# Side-chain changes in a nanobody against an NfeD-like domain

The target was an NfeD-like C-terminal domain-containing protein.

Target sequence: MAPDEAVVGCTGKLVIATRGAEGPGEVLVRVRGGSETFLAWSDEPMERGSTVLVIESRGTRQVVVMAWSDPSLDDERTDGSGDTGDAR

Starting nanobody, numbered sequentially along the chain: QLQLQESGPGLVKPSETLSLTCTVSGGSISNEDYHWGWIRQPPGKGLEWIGDIFSSRSTLYNPSLENRVTISVDTSKNQFSLKLSSVTAADTAVYYCARYRPDNYYRGSFGVRGQGTLVTVSS

Structure prediction before any mutation:
Amino acid sequence: MAPDEAVVGCTGKLVIATRGAEGPGEVLVRVRGGSETFLAWSDEPMERGSTVLVIESRGTRQVVVMAWSDPSLDDERTDGSGDTGDAR
Amino acid sequence: QLQLQESGPGLVKPSETLSLTCTVSGGSISNEDYHWGWIRQPPGKGLEWIGDIFSSRSTLYNPSLENRVTISVDTSKNQFSLKLSSVTAADTAVYYCARYRPDNYYRGSFGVRGQGTLVTVSS
């Protein structure tokens, strides 16, 4: 499949949490008419299930992501905000 | 309680294979809630992720290293290992083994890491 630049600007969901400098997570991205999984890096750790924006492609199935808030999705996510993973 | 300890030769010659073992105590490597990984820190540089192995035995490797890396598990010894082939001076680093959760992150509880072992690649 063609080069990584097509994924920049796409959104996705983390299926494995990112770990900052200690390691990537994995992100599932809708791209090229299908779903593809990439190694996802972020400056700060991000939880599984987070919605993210791909801001850079590093090639070789690696992308940089940041937190992404879609206004249409915030209402669905905020109805349970008090039960986030702050506690264990 | 849970402890991870790296072991293996501290000196490896160029072109040979670096081989390290992580011994897990106070917990089971077969626990399906976790995955196990290797990271390294070259002198004076930042951390570099090497790869992870999951309870399914599936592996996920840093693409820059994946043609030289093998991570495996020996459940009978409660250990997992790293082999890095064809080493050069650029592979000199402190190597750490670690345990991670695949599905959540809690503030202040990112993962458990061993104390690290220096491996020098030198003739």

Every structure and binding outcome here came from computation rather than experiment.

## Tyr105 to Val

Applied to the starting nanobody, Tyr105 to Val was predicted to be detrimental to binding. In the binder's CDR3 loop, a large aromatic ring and its hydroxyl gave way to a small, branched side chain. Neither version could be placed reliably on the target, so no contact explained the loss.

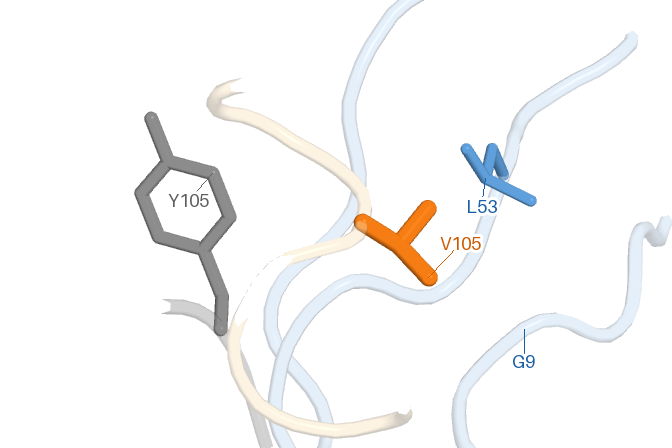
Tyr105 to Val near target Gly9 and Leu53, with the old binder laid onto the new pose (old side chain gray, new one orange, target residues blue). These views use one predicted model apiece and draw its polar contacts as dashes; the description keeps to bonds found in a majority of the models.

## Leu60 to Met

The next candidate, Leu60 to Met in CDR2, was a predicted regression from the best design so far, still the starting sequence. Methionine kept the position hydrophobic but made it longer and more flexible. Shape may have mattered, though both poses were uncertain.

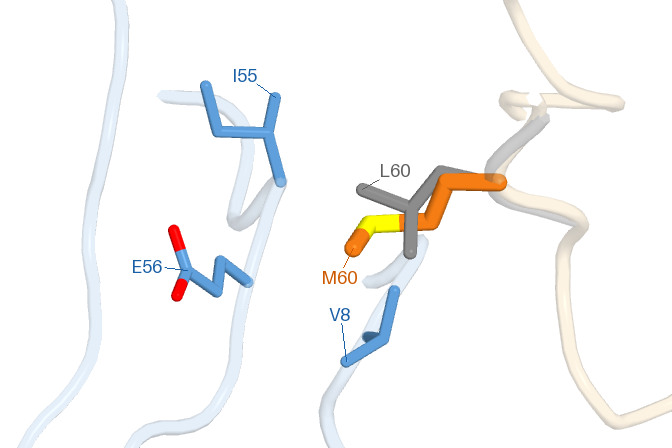
Leu60 to Met, overlaid near target Val8, Ile55 and Glu56.

## Ser109 to Trp

Adding Ser109 to Trp was expected to make binding weaker. It put the bulkiest side chain where CDR3 had held a small, polar one. Crowding was a possible cause, but no dependable model showed it, and serine stayed.

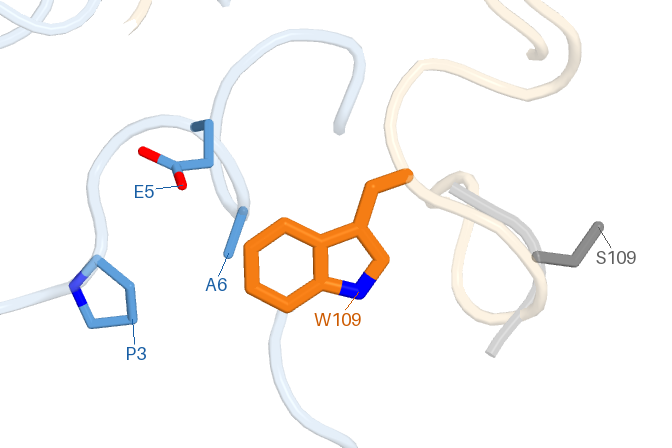
Ser109 to Trp, overlaid near target Pro3, Glu5 and Ala6.

## Asp52 to Tyr

With Asp52 to Tyr, the prediction was that binding would probably be compromised. CDR2 gave up a negative charge and took on an aromatic ring. Without a settled pose, lost charge could not be told apart from added bulk. Aspartate was kept.

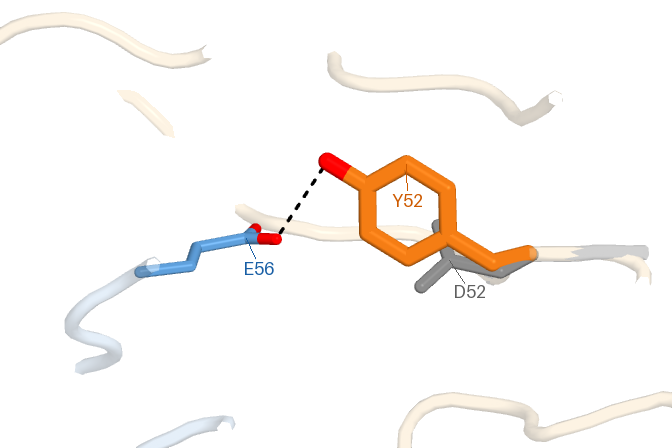
Asp52 to Tyr, overlaid near target Glu56.

## Phe54 to His

Phe54 to His, also in CDR2, was predicted to harm binding. Histidine offered a smaller, more polar ring, so the position may have preferred a hydrophobic surface. That inference rested on chemistry alone, and phenylalanine remained.

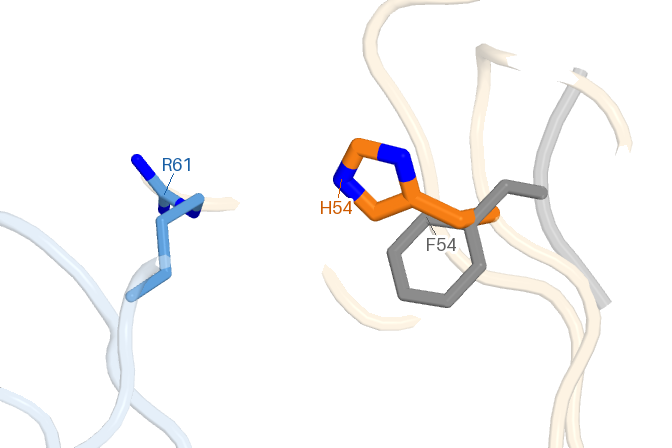
Phe54 to His, overlaid near target Arg61.

## Tyr100 to Arg and Asp103 to Arg

The candidate pairing Tyr100 to Arg with Asp103 to Arg was a computed step back from the best design so far. CDR3 lost a ring and an acid and became much more positive. Its contacts were unresolved, and neither change could be blamed alone.

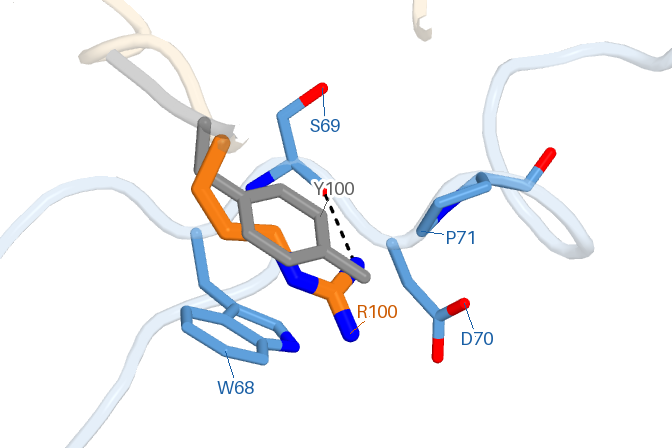
Tyr100 to Arg, overlaid near target Trp68, Ser69, Asp70 and Pro71.

## Tyr105 to Ile

Introducing Tyr105 to Ile was expected to weaken binding. Isoleucine offered more hydrophobic surface than valine, yet it too fell short of tyrosine. Although the pose was unclear, the two results suggested that this CDR3 position benefited from tyrosine's ring, reach or hydroxyl.

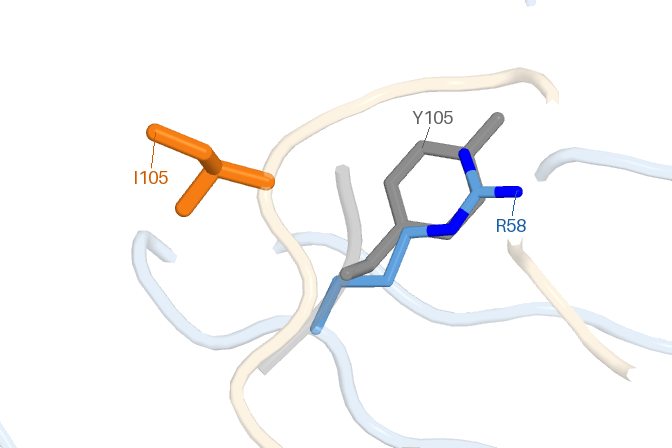
Tyr105 to Ile, overlaid near target Arg58.

## Leu60 to Asn and Tyr105 to Arg

If Leu60 to Asn and Tyr105 to Arg were made together, the modelling indicated, binding would probably suffer. CDR2 exchanged a hydrocarbon for an amide, and CDR3 a ring for a positive charge. The loss echoed earlier ones at both positions, but no trustworthy contacts accounted for it.

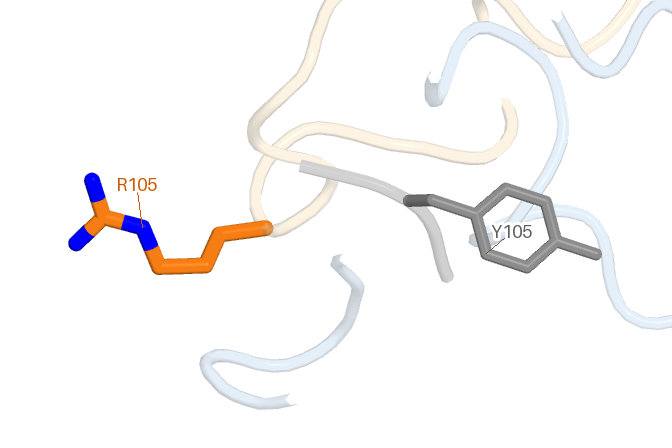
Tyr105 to Arg, overlaid with no target residue close enough to draw.

## Tyr105 to Gly and Phe110 to Ile

Applied together, Tyr105 to Gly and Phe110 to Ile were predicted to be detrimental. CDR3 lost two aromatic rings, and glycine may also have loosened its backbone. The binder's placement remained uncertain, and both changes were dropped.

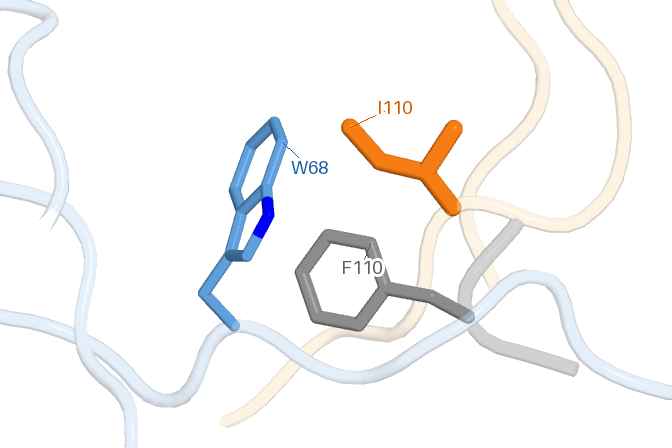
Phe110 to Ile, overlaid near target Trp68.

## Leu60 to Phe and Gly108 to Asp

The candidate with Leu60 to Phe and Gly108 to Asp was another predicted regression. It added bulk in CDR2 and put a charge in place of a flexible CDR3 glycine. Either could have disturbed a loop, but the models were too uncertain to say.

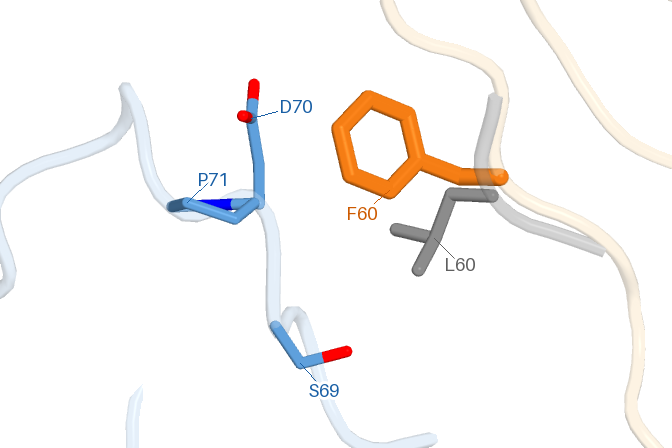
Leu60 to Phe, overlaid near target Ser69, Asp70 and Pro71.

## Tyr100 to Glu

Adding Tyr100 to Glu was expected to loosen binding. Both charges had now fared poorly at this CDR3 position, although arginine had come with a second change. That hinted at a preference for a ring, with no reliable contacts to confirm it.

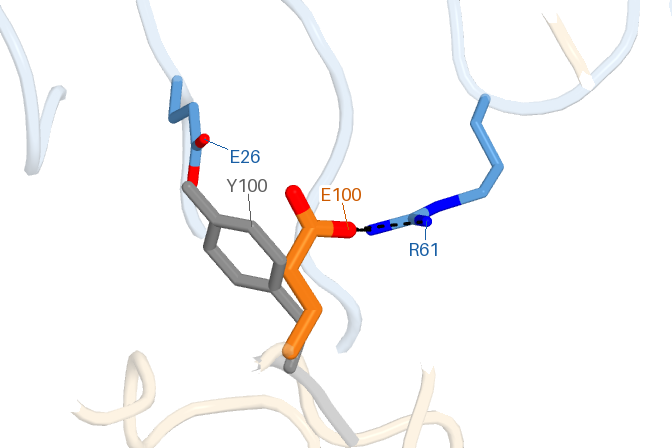
Tyr100 to Glu, overlaid near target Glu26 and Arg61.

## Tyr106 to Asp and Phe110 to Tyr

With Tyr106 to Asp and Phe110 to Tyr, predicted binding was essentially untouched. One CDR3 ring became an acid while another gained a hydroxyl. Both changes may have been tolerated, or their effects may have cancelled; the uncertain poses left this open. The starting sequence remained the best design so far.

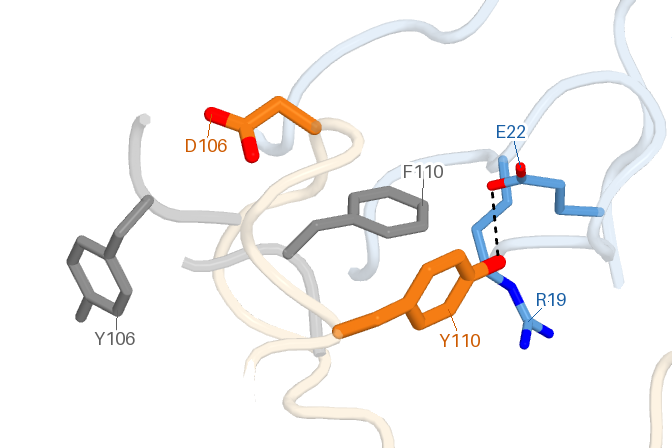
Tyr106 to Asp and Phe110 to Tyr, overlaid near target Arg19 and Glu22.

## His35 to Tyr and Asp103 to Tyr

His35 to Tyr in CDR1, together with Asp103 to Tyr in CDR3, was predicted to hurt binding. Both side chains grew, and a negative charge disappeared. Extra aromatic surface apparently did not suffice, though no firm pose showed why.

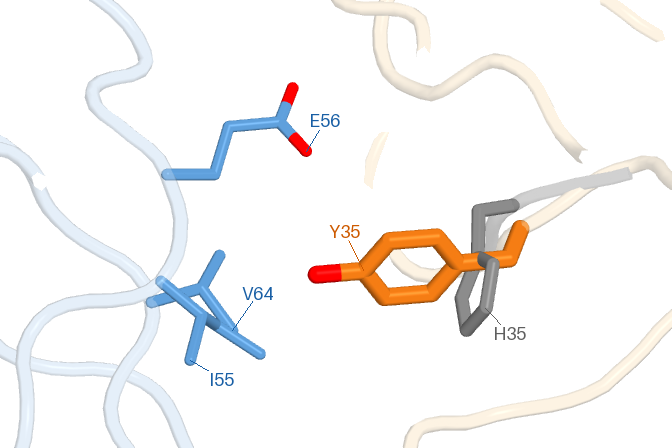
His35 to Tyr, overlaid near target Ile55, Glu56 and Val64.

## Tyr100 to Ile and Tyr106 to Phe

The candidate combining Tyr100 to Ile and Tyr106 to Phe was computed to fall behind the best design so far. CDR3 lost two hydroxyls and the ring at position 100. Contacts could not be assigned, and neither change was carried forward.

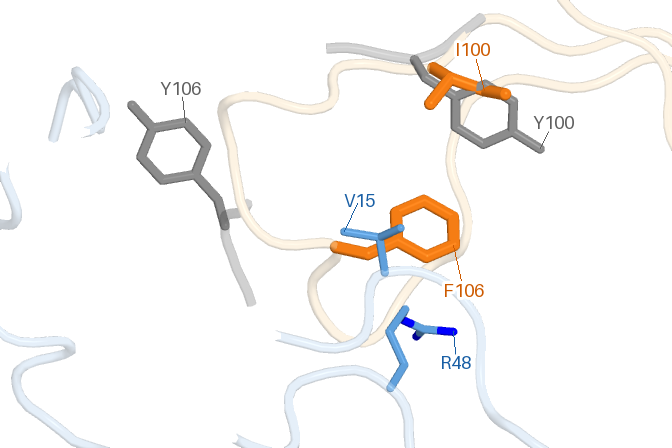
Tyr100 to Ile and Tyr106 to Phe, overlaid near target Val15 and Arg48.

## Pro102 to Glu

Adding Pro102 to Glu was expected to make binding tighter, and this candidate became the best design so far. With proline, the binder had lacked a dependable pose. Now it had one, in which CDR3's Glu102 just grazed target Arg48.

The charges were complementary, but so faint a contact hardly explained the gain. Replacing proline also freed the backbone and supplied an amide hydrogen, which may have helped the loop settle against the target.

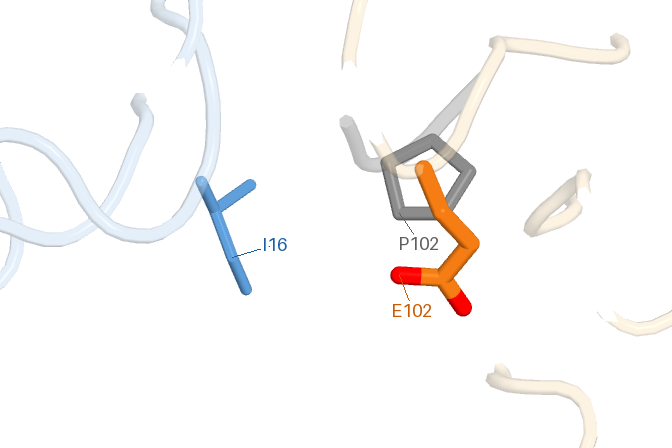
Pro102 to Glu, shown with target Ile16.

## Tyr100 to Phe and Phe110 to Lys

With Tyr100 to Phe and Phe110 to Lys added to the Glu102 design, predicted binding was greatly improved, and both CDR3 changes were kept. Before, binder Tyr100 had rested against target Arg19 and Glu22 and hydrogen-bonded to the latter. Phe100 gave up that bond but stayed against both residues. Binder Phe110 had also leaned on target Glu22, whereas Lys110 made no lasting target contact.

The pose shifted, and the new bonds appeared elsewhere. Binder Glu102 gained a backbone-to-backbone hydrogen bond with target Ala17 and a salt bridge with target Arg48, while binder Asn104 gained a hydrogen bond to target Glu47. Releasing the old contacts may have let CDR3 seat better, but neither change was tested alone, so the credit belonged to the pair.

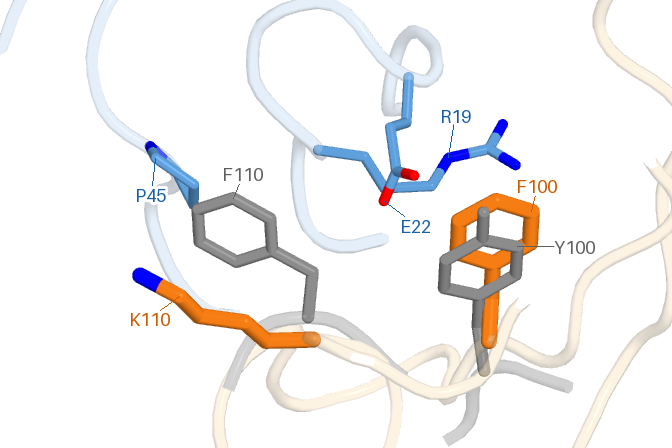
Tyr100 to Phe and Phe110 to Lys, shown with target Arg19, Glu22 and Pro45.

## The design with Phe100, Glu102 and Lys110

The best design overall combined Tyr100 to Phe, Pro102 to Glu and Phe110 to Lys. It ranked far above the start in predicted binding, with an interface modelled at moderate confidence.

Final sequence: QLQLQESGPGLVKPSETLSLTCTVSGGSISNEDYHWGWIRQPPGKGLEWIGDIFSSRSTLYNPSLENRVTISVDTSKNQFSLKLSSVTAADTAVYYCARFREDNYYRGSKGVRGQGTLVTVSS

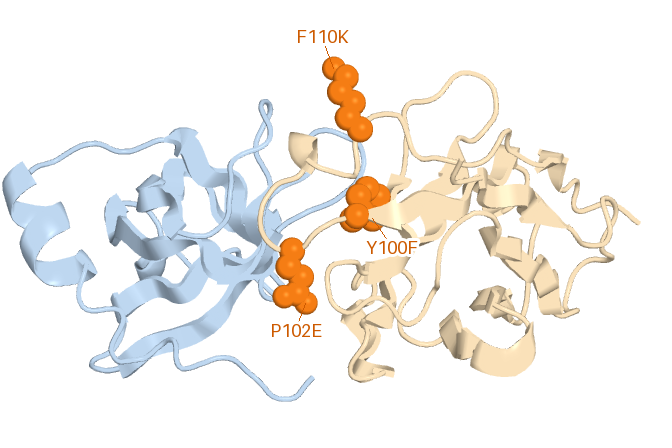
The whole final complex, with the target pale blue, the binder pale orange and the side chains that differ from the start as orange spheres.

So what did this target want? Around target Arg19 and Glu22, the predictions favored aromatic rings supported by complementary charges. Binder Phe100 and Tyr105 lay against both residues, and Tyr105 hydrogen-bonded to the glutamate. Binder Asp52 formed a salt bridge with target Arg19, and binder framework Arg113 formed one with target Glu22.

Around target Glu47 and Arg48, they favored a polar stretch of CDR3: an acid at 102, a hydrogen-bonding amide at 104, and backbone available for pairing. Binder Glu102 paired with the backbone of target Ala17, and binder Asp103 with that of target Arg48. Nearby, binder Tyr105 and Tyr106 covered target Pro45.

Hydrophobic side chains supplied the remaining contacts. Binder Phe54 met target Ile16, and binder Leu60 met target Glu26 and Leu39. In the binder's framework, Trp49 lay across target Gly23, Pro24, Leu39 and Trp41, with further packing from binder Ile39, Leu47 and Pro63. These framework positions were never varied.

As for what to avoid, the predictions disfavored proline at binder position 102, valine or isoleucine at 105, glutamate at 100, tyrosine at 52, histidine at 54, methionine at 60 and tryptophan at 109. Most of those comparisons lacked a reliable pose, so linking them to the final contacts remained an inference. Overall, the predictions favored rings at 54, 100 and 105, acids at 52 and 102, and leucine at 60, with no need for position 110 to touch the target.